The target is a DUF1292 domain-containing protein from Eubacterium.

Target sequence: MEQETVFVIMLKNKETGFLEKELGSLNINKNDEYIVNLFVLKEDDGEKLHLRISTDRDVEDWEYGAIFDNYNYDSYGDNVIEIDEIDNDYNPVWEIVIDYDDNLSVVEERVAEILDIHSNELKRVYEEIKDKESEYKND

Starting nanobody, numbered sequentially along the chain: QVQLVESGGGLVQPGGSLRLSCAASRSLLSLLLVGWYRQAPGKERESVASHFSTGITNYADSVKGRFTISRDNAKNTVYLQMNSLKPEDTAVYYCTTIDLERLIRSWGQGTQVTVSS

Structure prediction before any mutation:
Amino acid sequence: MEQETVFVIMLKNKETGFLEKELGSLNINKNDEYIVNLFVLKEDDGEKLHLRISTDRDVEDWEYGAIFDNYNYDSYGDNVIEIDEIDNDYNPVWEIVIDYDDNLSVVEERVAEILDIHSNELKRVYEEIKDKESEYKND
Amino acid sequence: QVQLVESGGGLVQPGGSLRLSCAASRSLLSLLLVGWYRQAPGKERESVASHFSTGITNYADSVKGRFTISRDNAKNTVYLQMNSLKPEDTAVYYCTTIDLERLIRSWGQGTQVTVSS
């Protein structure tokens, strides 16, 4: 049985990049291994939660590009405001934006749904790319 | 997760002093925040003092001027100096950290402080 992980939601100052205020905590009991970190930014139209997620394991060098090339963003539908690929030296990382809500149970539900979509999509992608090593090797 | 071990609690008379220690299992330089919370019987856990990696410290109004948070990075240890103790300070005191990289909170097991005549 996996333990719950408590992620602290911090307000990030857009100009300095510093995390300056604790807004609350999320208890994530499934798929928390995908979470890199999260933070809130204030926008003109409200506070936005930025969630960074990655793979559930270290990937091979050839897999990095293959995963991004085969990841289907349509899986999220209207569940997210934005999802972007983040350039990273090691494993693929995505940044997802949703509306922040001071009712943290709402935020927890949305994050749980996003992680479920991500987990299922990664499983599909791993299967899709398993025969593509020669296409990406030596890049 | 960071392993945290508190020590230094005990029984003390009003007006007395105690110094709490919290040993961390990894470098304090890898942490965004170190701090102390307390929980009295029947009450919610409340923040007492915090020390950000930027050097900023914060204190609950009820302890300002009496309590001082500090750290020794070489020993990976966080301290809470508690002076002029009052019966209202009776609680279990918890060391807490938020790691810099993933923003995951860790808690110690707590140490009892009892202020009674």
């Amino acid at each position: 049985m996996e333990q719950e992980t408590v992620f602290v939601i911090m307000l990030k100052n857009k100009e300095t990049g510093f995390l300056e205020k604790e807004l609350g905590s999320l208890n994530i009991n499934k798929n928390d291994e995908y979470i890199v970190n999260l933070f809130v930014l204030k926008e003109d139209d409200g506070e936005k939660l930025h969630l960074r997620i990655s793979t559930d394991r270290d990937v091979e060098d050839w897999e990095y590009g293959a995963i991004f090339d085969n990841y289907n963003y349509d899986s999220y539908g209207d569940n997210v405001i934005e999802i972007d690929e983040i350039d990273n030296d090691y494993n693929p990382v995505w940044e997802i934006v949703i509306d922040y809500d001071d009712n943290l149970s709402v935020v927890e539900e949305r994050v749980a749904e996003i992680l479920d979509i991500h987990s299922n999509e990664l499983k599909r992608v791993y299967e899709e790319i398993k025969d593509k090593e020669s296409e990406y090797k030596n890049d | 997760q960071v392993q945290l071990v508190e020590s230094g609690g005990g029984l003390v008379q009003p007006g007395g002093s105690l110094r709490l220690s919290c040993a961390a299992s990894r470098s304090l330089l890898s942490l965004l925040l170190v701090g102390w919370y307390r929980q009295a019987p029947g009450k919610e856990r409340e923040s007492v003092a915090s020390h950000f990696s930027t050097g900023i410290t914060n204190y609950a109004d009820s302890v300002k001027g009496r309590f001082t948070i500090s750290r020794d990075n070489a020993k990976n240890t966080v301290y809470l100096q508690m002076n002029s103790l009052k019966p209202e300070d009776t609680a279990v005191y918890y060391c807490t950290t938020i790691d810099l990289e993933r923003l995951i909170r860790s808690w110690g097991q707590g140490t009892q402080v009892t202020v009674s005549s």

All structures and binding effects here are computed rather than measured, so they could be mistaken.

The first mutant changes the nanobody's isoleucine 104 to arginine and arginine 105 to serine, both in CDR3. Ile104 rests on the target's Thr5 and Phe7, while Arg105 makes a main-chain hydrogen bond with target Val6, lies against Val8 and forms a salt bridge with Glu22. This mutant is predicted to bind more weakly than the starting design, which remains the template, the best design so far. The mutant has no reliable placement on the target, but losing a hydrophobic contact and a charge pair together is a plausible cause.

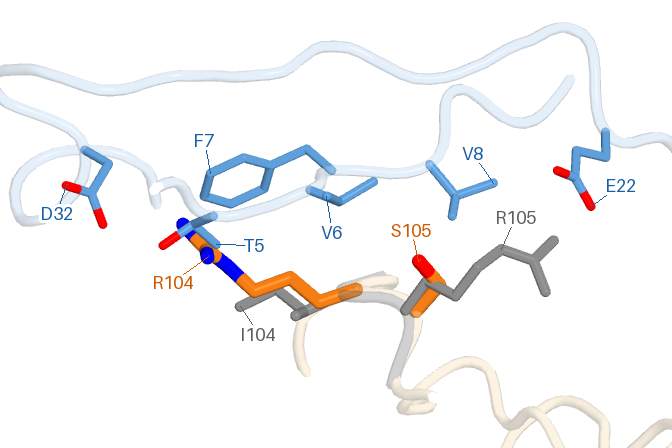
Isoleucine 104 to arginine and arginine 105 to serine, laid onto the template's pose near target Thr5, Phe7 and Glu22, with old side chains gray, new ones orange and target residues blue. The close-ups each come from a single predicted structure, whose polar contacts are dashed; the text follows the consensus of the predictions, so the two can differ.

Next come leucine 32 to phenylalanine in CDR1, arginine 102 to lysine and arginine 105 to tyrosine. Leu32 touches target Met10 and Leu19; Arg102, in CDR3, leans on target Phe7 and hydrogen-bonds to the backbone of Asp32 and Ile35; Arg105 pairs with target Glu22. The predicted consequence is weakened binding. The new contacts are uncertain, and although I suspect the loss of the arginines' polar interactions, no single swap can be blamed.

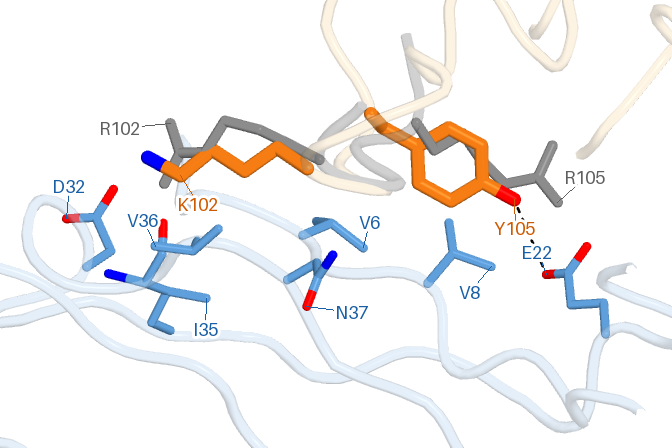
Arginine 102 to lysine and arginine 105 to tyrosine, near target Glu22, Asp32 and Ile35.

Isoleucine 104 to histidine alters only the side chain lying on target Thr5 and Phe7. With this swap, the target is expected to find the nanobody a looser partner. No dependable complex emerges, but a flat, polar ring probably suits this patch of strand less well than a branched hydrocarbon.

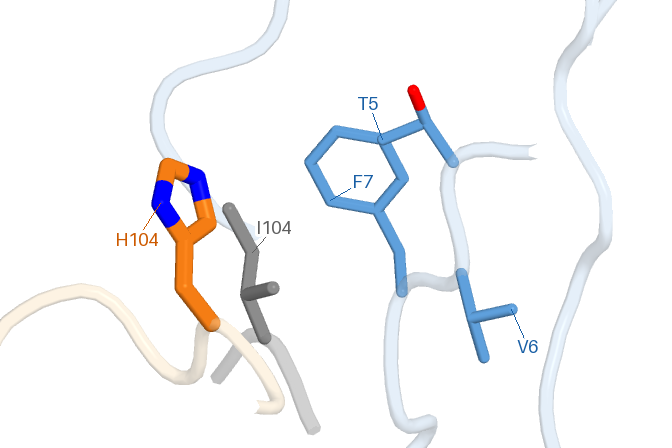
Isoleucine 104 to histidine, beside target Thr5, Val6 and Phe7.

Another mutant combines phenylalanine 52 to tyrosine in CDR2 with isoleucine 98 to phenylalanine and leucine 103 to asparagine in CDR3. Phe52 touches target Met10, Ile98 touches target Val8, and Leu103 covers target Met10 and Leu19 while its backbone bonds to that of Val8. In predicted binding, this is a step backward from the template. The geometry is unresolved, though a polar asparagine would be a poor cover for that greasy surface.

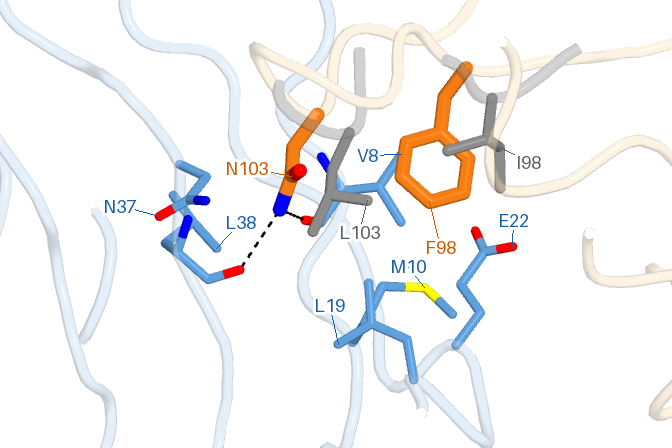
Leucine 103 to asparagine and isoleucine 98 to phenylalanine, near target Val8, Met10 and Leu19.

Isoleucine 104 to leucine moves a methyl branch within the side chain that meets target Thr5 and Phe7. Applied to the template, it yields a looser binder in the modelling. The nanobody cannot be placed with confidence, but the result suggests that shape matters here as well as hydrophobicity. Isoleucine's beta branch also favors an extended backbone, which may help CDR3 pair with the target's strand.

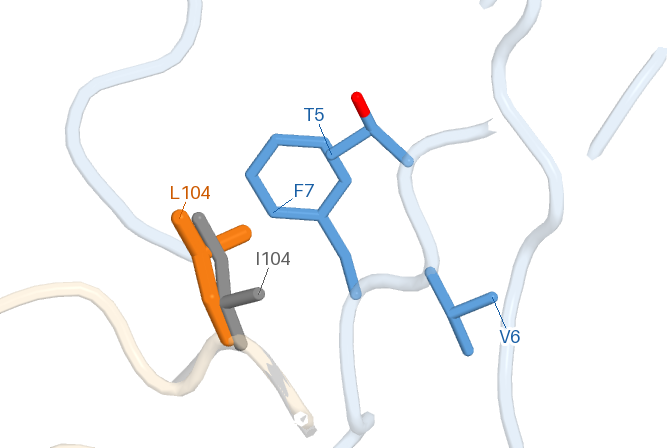
Isoleucine 104 to leucine, beside target Thr5, Val6 and Phe7.

Arginine 105 to glutamate reverses the charge of the residue that lies along target Val6 and Val8 and pairs with Glu22. The mutant is expected to show weaker binding than the template. Its contacts cannot be read reliably, but the likely cost is an attraction to target Glu22 turned into a repulsion.

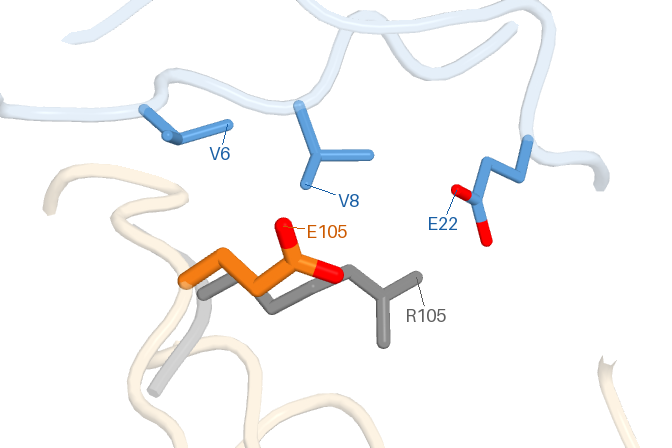
Arginine 105 to glutamate, with target Val6, Val8 and Glu22.

Now leucine 29 goes to serine, phenylalanine 52 to tryptophan and isoleucine 104 to proline. Leu29, in CDR1, has no lasting contact with the target, whereas Phe52 meets target Met10 and Ile104 meets target Thr5 and Phe7. The computed consequence is weakened binding, with no trustworthy arrangement of the complex. Proline could distort the stretch of CDR3 that pairs with the target's backbone, though this mutant does not separate the swaps.

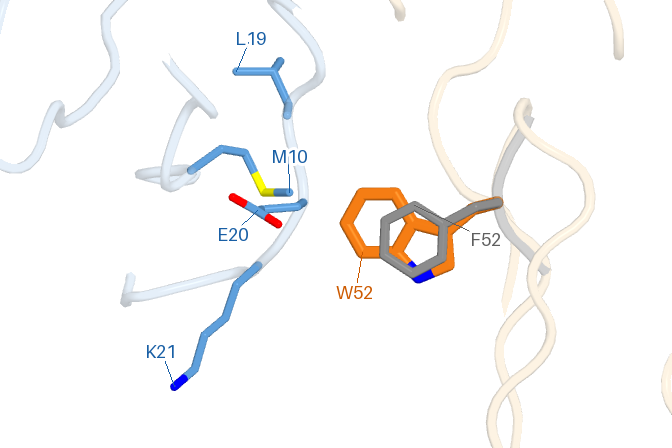
Phenylalanine 52 to tryptophan, laid onto the template's pose near target Met10, Leu19, Glu20 and Lys21.

Phenylalanine 52 to tryptophan is then made alone, at the CDR2 contact with target Met10. With it, the target is predicted to find the nanobody a tighter partner, and this mutant becomes the template. Trp52 still sits on target Met10, and its broader ring may cover the methionine more fully. The previous loss therefore probably involves Ser29 or Pro104.

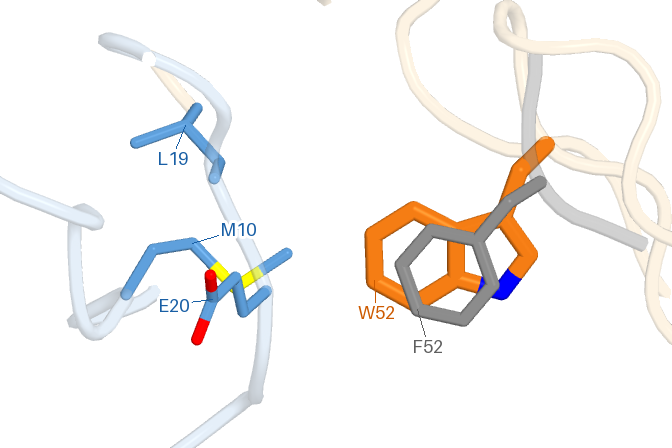
Phenylalanine 52 to tryptophan, with target Met10, Leu19 and Glu20.

On the Trp52 template, CDR1 takes leucine 31 to phenylalanine and leucine 32 to phenylalanine. Leu31 makes no consistent contact, and Leu32 here reaches only target Met10. In predicted binding the pair is an improvement, and both swaps are carried forward. Phe32 spans target Met10 and Leu19, while Phe31 still has no regular partner. Wider hydrophobic coverage is a reasonable explanation, but an effect of Phe31 on the loop cannot be excluded.

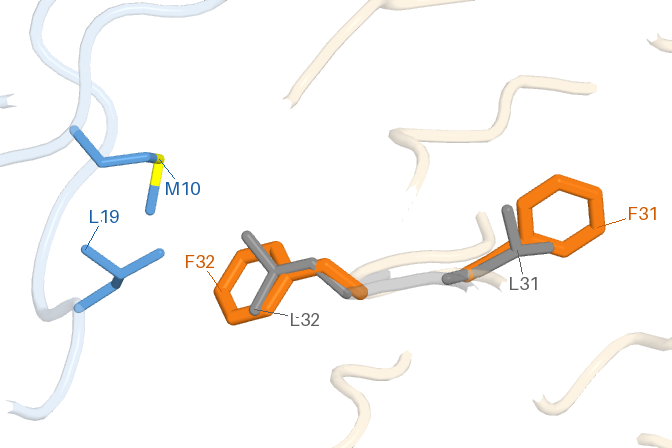
Leucines 31 and 32 to phenylalanine, near target Met10 and Leu19.

Arginine 102 to aspartate comes with leucine 103 to tryptophan. Arg102 holds target Phe7 and the backbone of Asp32 and Ile35, and Leu103 covers target Met10 and Leu19. Together the swaps yield what is predicted to be a far looser binder, with no clear position on the target. Aspartate cannot donate hydrogen bonds to backbone carbonyls as arginine does, which may account for much of the loss.

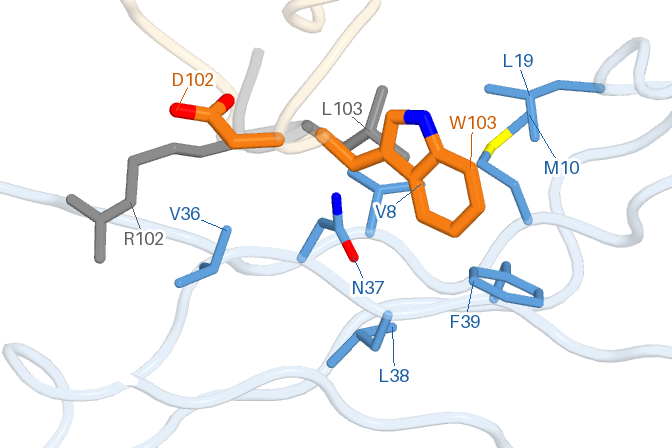
Arginine 102 to aspartate and leucine 103 to tryptophan, near target Met10, Leu19, Val36 and Asn37.

Isoleucine 98 to valine and arginine 105 to serine shorten side chains that both touch target Val8, the arginine also pairing with Glu22. This mutant is predicted to bind much more weakly than the template. Its pose is uncertain, but serine cannot keep the salt bridge, and the shorter residues probably leave target Val8 less well covered.

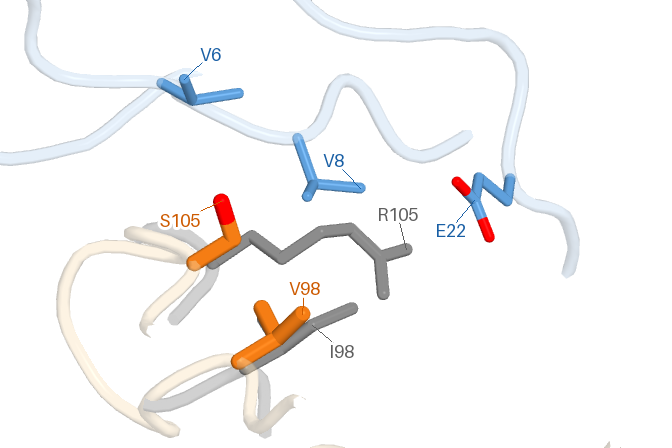
Isoleucine 98 to valine and arginine 105 to serine, with target Val6, Val8 and Glu22.

The next swaps are phenylalanine 32 to leucine, arginine 102 to glutamate and leucine 103 to isoleucine. Phe32 and Leu103 share target Met10 and Leu19, while Arg102 bonds to the target's backbone at Asp32 and Ile35. The expected consequence is greatly weakened binding. There is no credible complex to inspect, but once again an acid replaces a hydrogen-bond donor at position 102, and that is my main suspect.

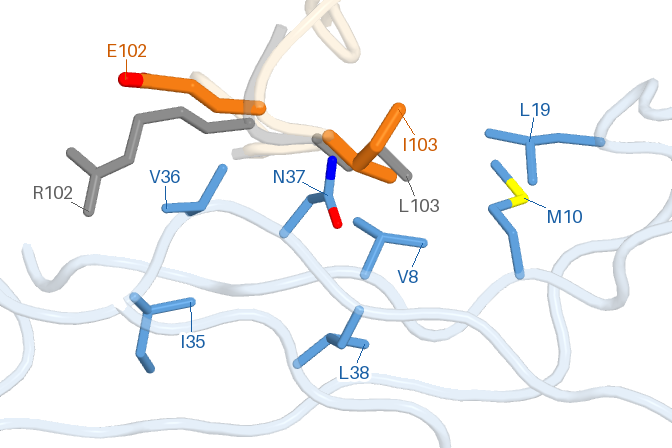
Arginine 102 to glutamate and leucine 103 to isoleucine, near target Met10, Leu19 and Ile35.

The same positions, with the same starting contacts, now take phenylalanine 32 to valine, arginine 102 to glutamine and leucine 103 to proline. The target is predicted to find this nanobody a far looser partner. Val32 keeps only target Leu19, and Gln102 gives up the arginine's contacts and merely grazes target Val36. Pro103 retains the main-chain bond to target Val8, presumably through its carbonyl, but trades Met10 and Leu19 for Asn37 and Leu38. Elsewhere, Trp52 gains target Lys21 and Arg105 comes off target Val8. Thinner packing on target Met10 and the missing arginine hydrogen bonds probably outweigh the gains.

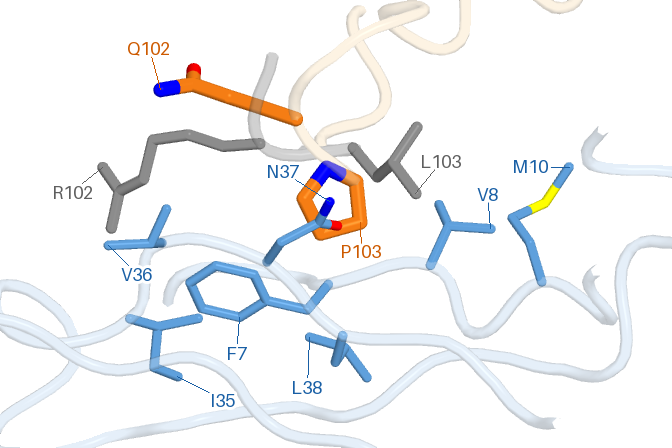
Arginine 102 to glutamine and leucine 103 to proline, with target Phe7, Val8, Met10 and Ile35 through Leu38.

Leucine 103 to tryptophan, on its own, enlarges the residue that covers target Met10 and Leu19 and bonds to the backbone of Val8. In modelled binding, it is a step backward from the template. Yet Trp103 keeps all those contacts and adds target Asn37, Leu38 and Phe39, while Trp52 picks up target Lys21. The contacts do not explain the loss, although crowding among large rings is possible.

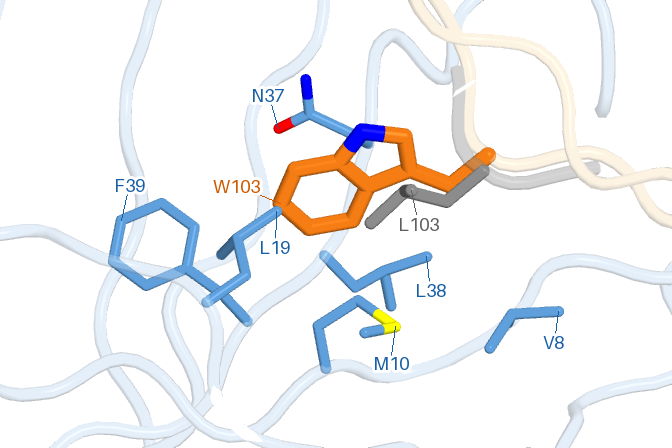
Leucine 103 to tryptophan, among target Val8, Met10, Leu19 and Asn37 through Phe39.

Phenylalanine 32 to leucine is next combined with tryptophan 52 to leucine and threonine 57 to isoleucine. Phe32 lies on target Met10 and Leu19, Trp52 at this stage on target Met10 and Glu20, and Thr57 in CDR2 has no persistent contact. These swaps yield a much looser binder in the prediction. No convincing pose results, but removing both rings from around target Met10 probably strips away useful packing.

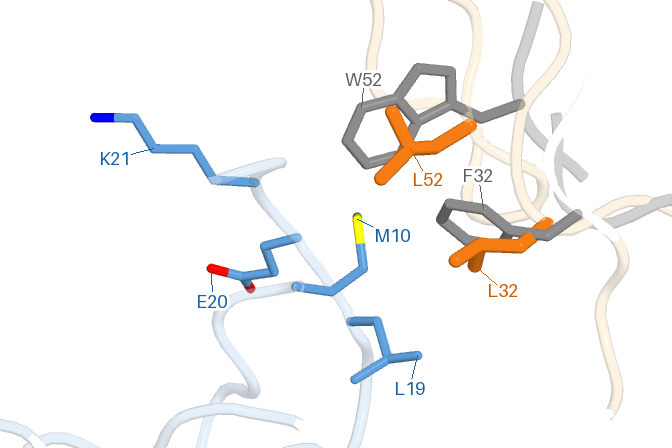
Phenylalanine 32 to leucine and tryptophan 52 to leucine, near target Met10, Leu19 and Glu20.

Isoleucine 104 to methionine puts an unbranched chain where the template meets target Thr5 and Phe7. The mutant is expected to show far weaker binding than the template. Its contacts remain undefined, but as with leucine, hydrophobicity seems insufficient without isoleucine's compact, beta-branched shape.

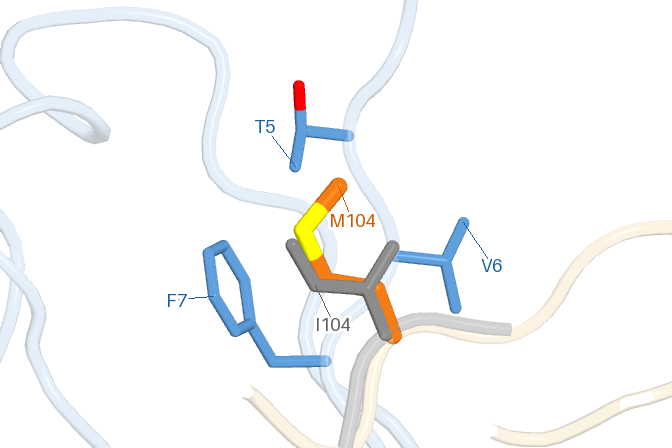
Isoleucine 104 to methionine, beside target Thr5, Val6 and Phe7.

CDR3 then receives isoleucine 98 to valine, leucine 103 to tyrosine and arginine 105 to histidine. Ile98 touches target Val8, Leu103 covers target Met10 and Leu19, and Arg105 engages target Val6, Val8 and Glu22. The predicted consequence is sharply weakened binding, without a well-defined complex. Histidine is short and mostly neutral, so a lost salt bridge is a likely contributor, though the other swaps may share the cost.

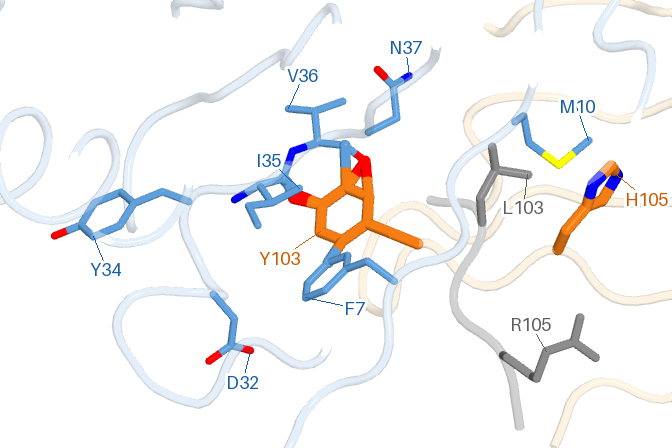
Leucine 103 to tyrosine and arginine 105 to histidine, with target Phe7, Met10, Asp32 and Tyr34 through Asn37.

Another combination is phenylalanine 32 to isoleucine, isoleucine 56 to valine and leucine 103 to tryptophan. Phe32 and Leu103 both rest on target Met10 and Leu19, while Ile56 in CDR2 makes no sustained contact. In predicted binding this is an improvement over the template, and all three swaps are kept. Trp103 preserves the leucine's contacts and extends to target Asn37, Leu38 and Phe39. Ile32 only brushes target Met10 and Leu19, and Val56 has no regular partner. Ile98 gains target Met10 and Glu22, and Trp52 exchanges target Glu20 for Lys21. Since Trp103 alone is predicted to be unfavorable, context evidently matters. A smaller residue 32 may make room for the indole, although a role for Val56 cannot be ruled out.

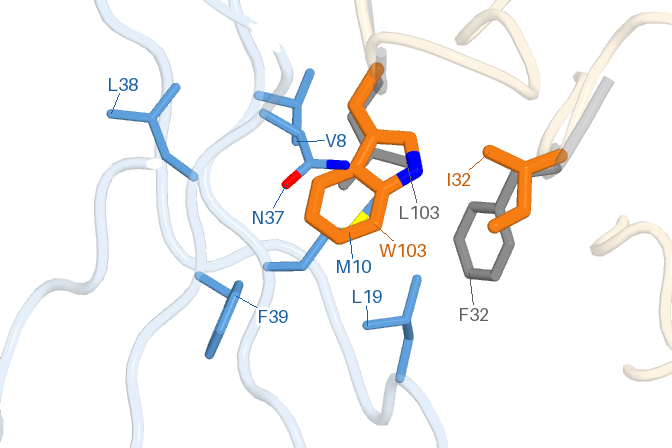
Phenylalanine 32 to isoleucine and leucine 103 to tryptophan, among target Val8, Met10, Leu19 and Asn37 through Phe39.

That mutant, carrying Phe31, Ile32, Trp52, Val56 and Trp103, is the best of the run. It is predicted to bind far better than the starting nanobody, with moderate confidence in the modelled interface.

Final sequence: QVQLVESGGGLVQPGGSLRLSCAASRSLLSFILVGWYRQAPGKERESVASHWSTGVTNYADSVKGRFTISRDNAKNTVYLQMNSLKPEDTAVYYCTTIDLERWIRSWGQGTQVTVSS

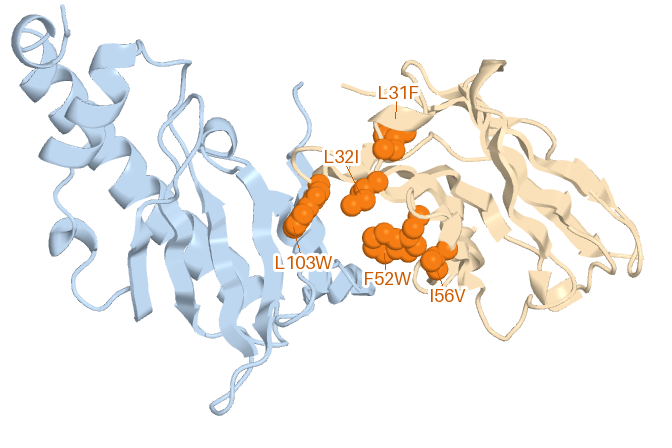
The whole final complex, with the target pale blue, the nanobody pale orange and side chains that differ from the start as orange spheres.

The predictions favor a CDR3 that runs along the target's strand, with binder residues 103 and 105 making main-chain hydrogen bonds to target Val8 and Val6. On that frame they favor arginine at 102 for the target's backbone at Asp32 and Ile35, isoleucine at 104 against target Thr5 and Phe7, and arginine at 105 opposite target Glu22. Every mutant that changes one of these three fares worse, though Arg102 is never changed alone.

They also favor a well-fitted hydrophobic cover around target Met10 and Leu19, supplied by Trp52, Ile98 and the pair at 32 and 103. That pair appears to do best with one aromatic and one aliphatic side chain, as in Phe32 with Leu103 or, in the best design, Ile32 with Trp103. The things to avoid are acids at 102 or 105, even conservative replacements of Ile104, and large rings at both 32 and 103, where extra contacts do not bring better predicted binding.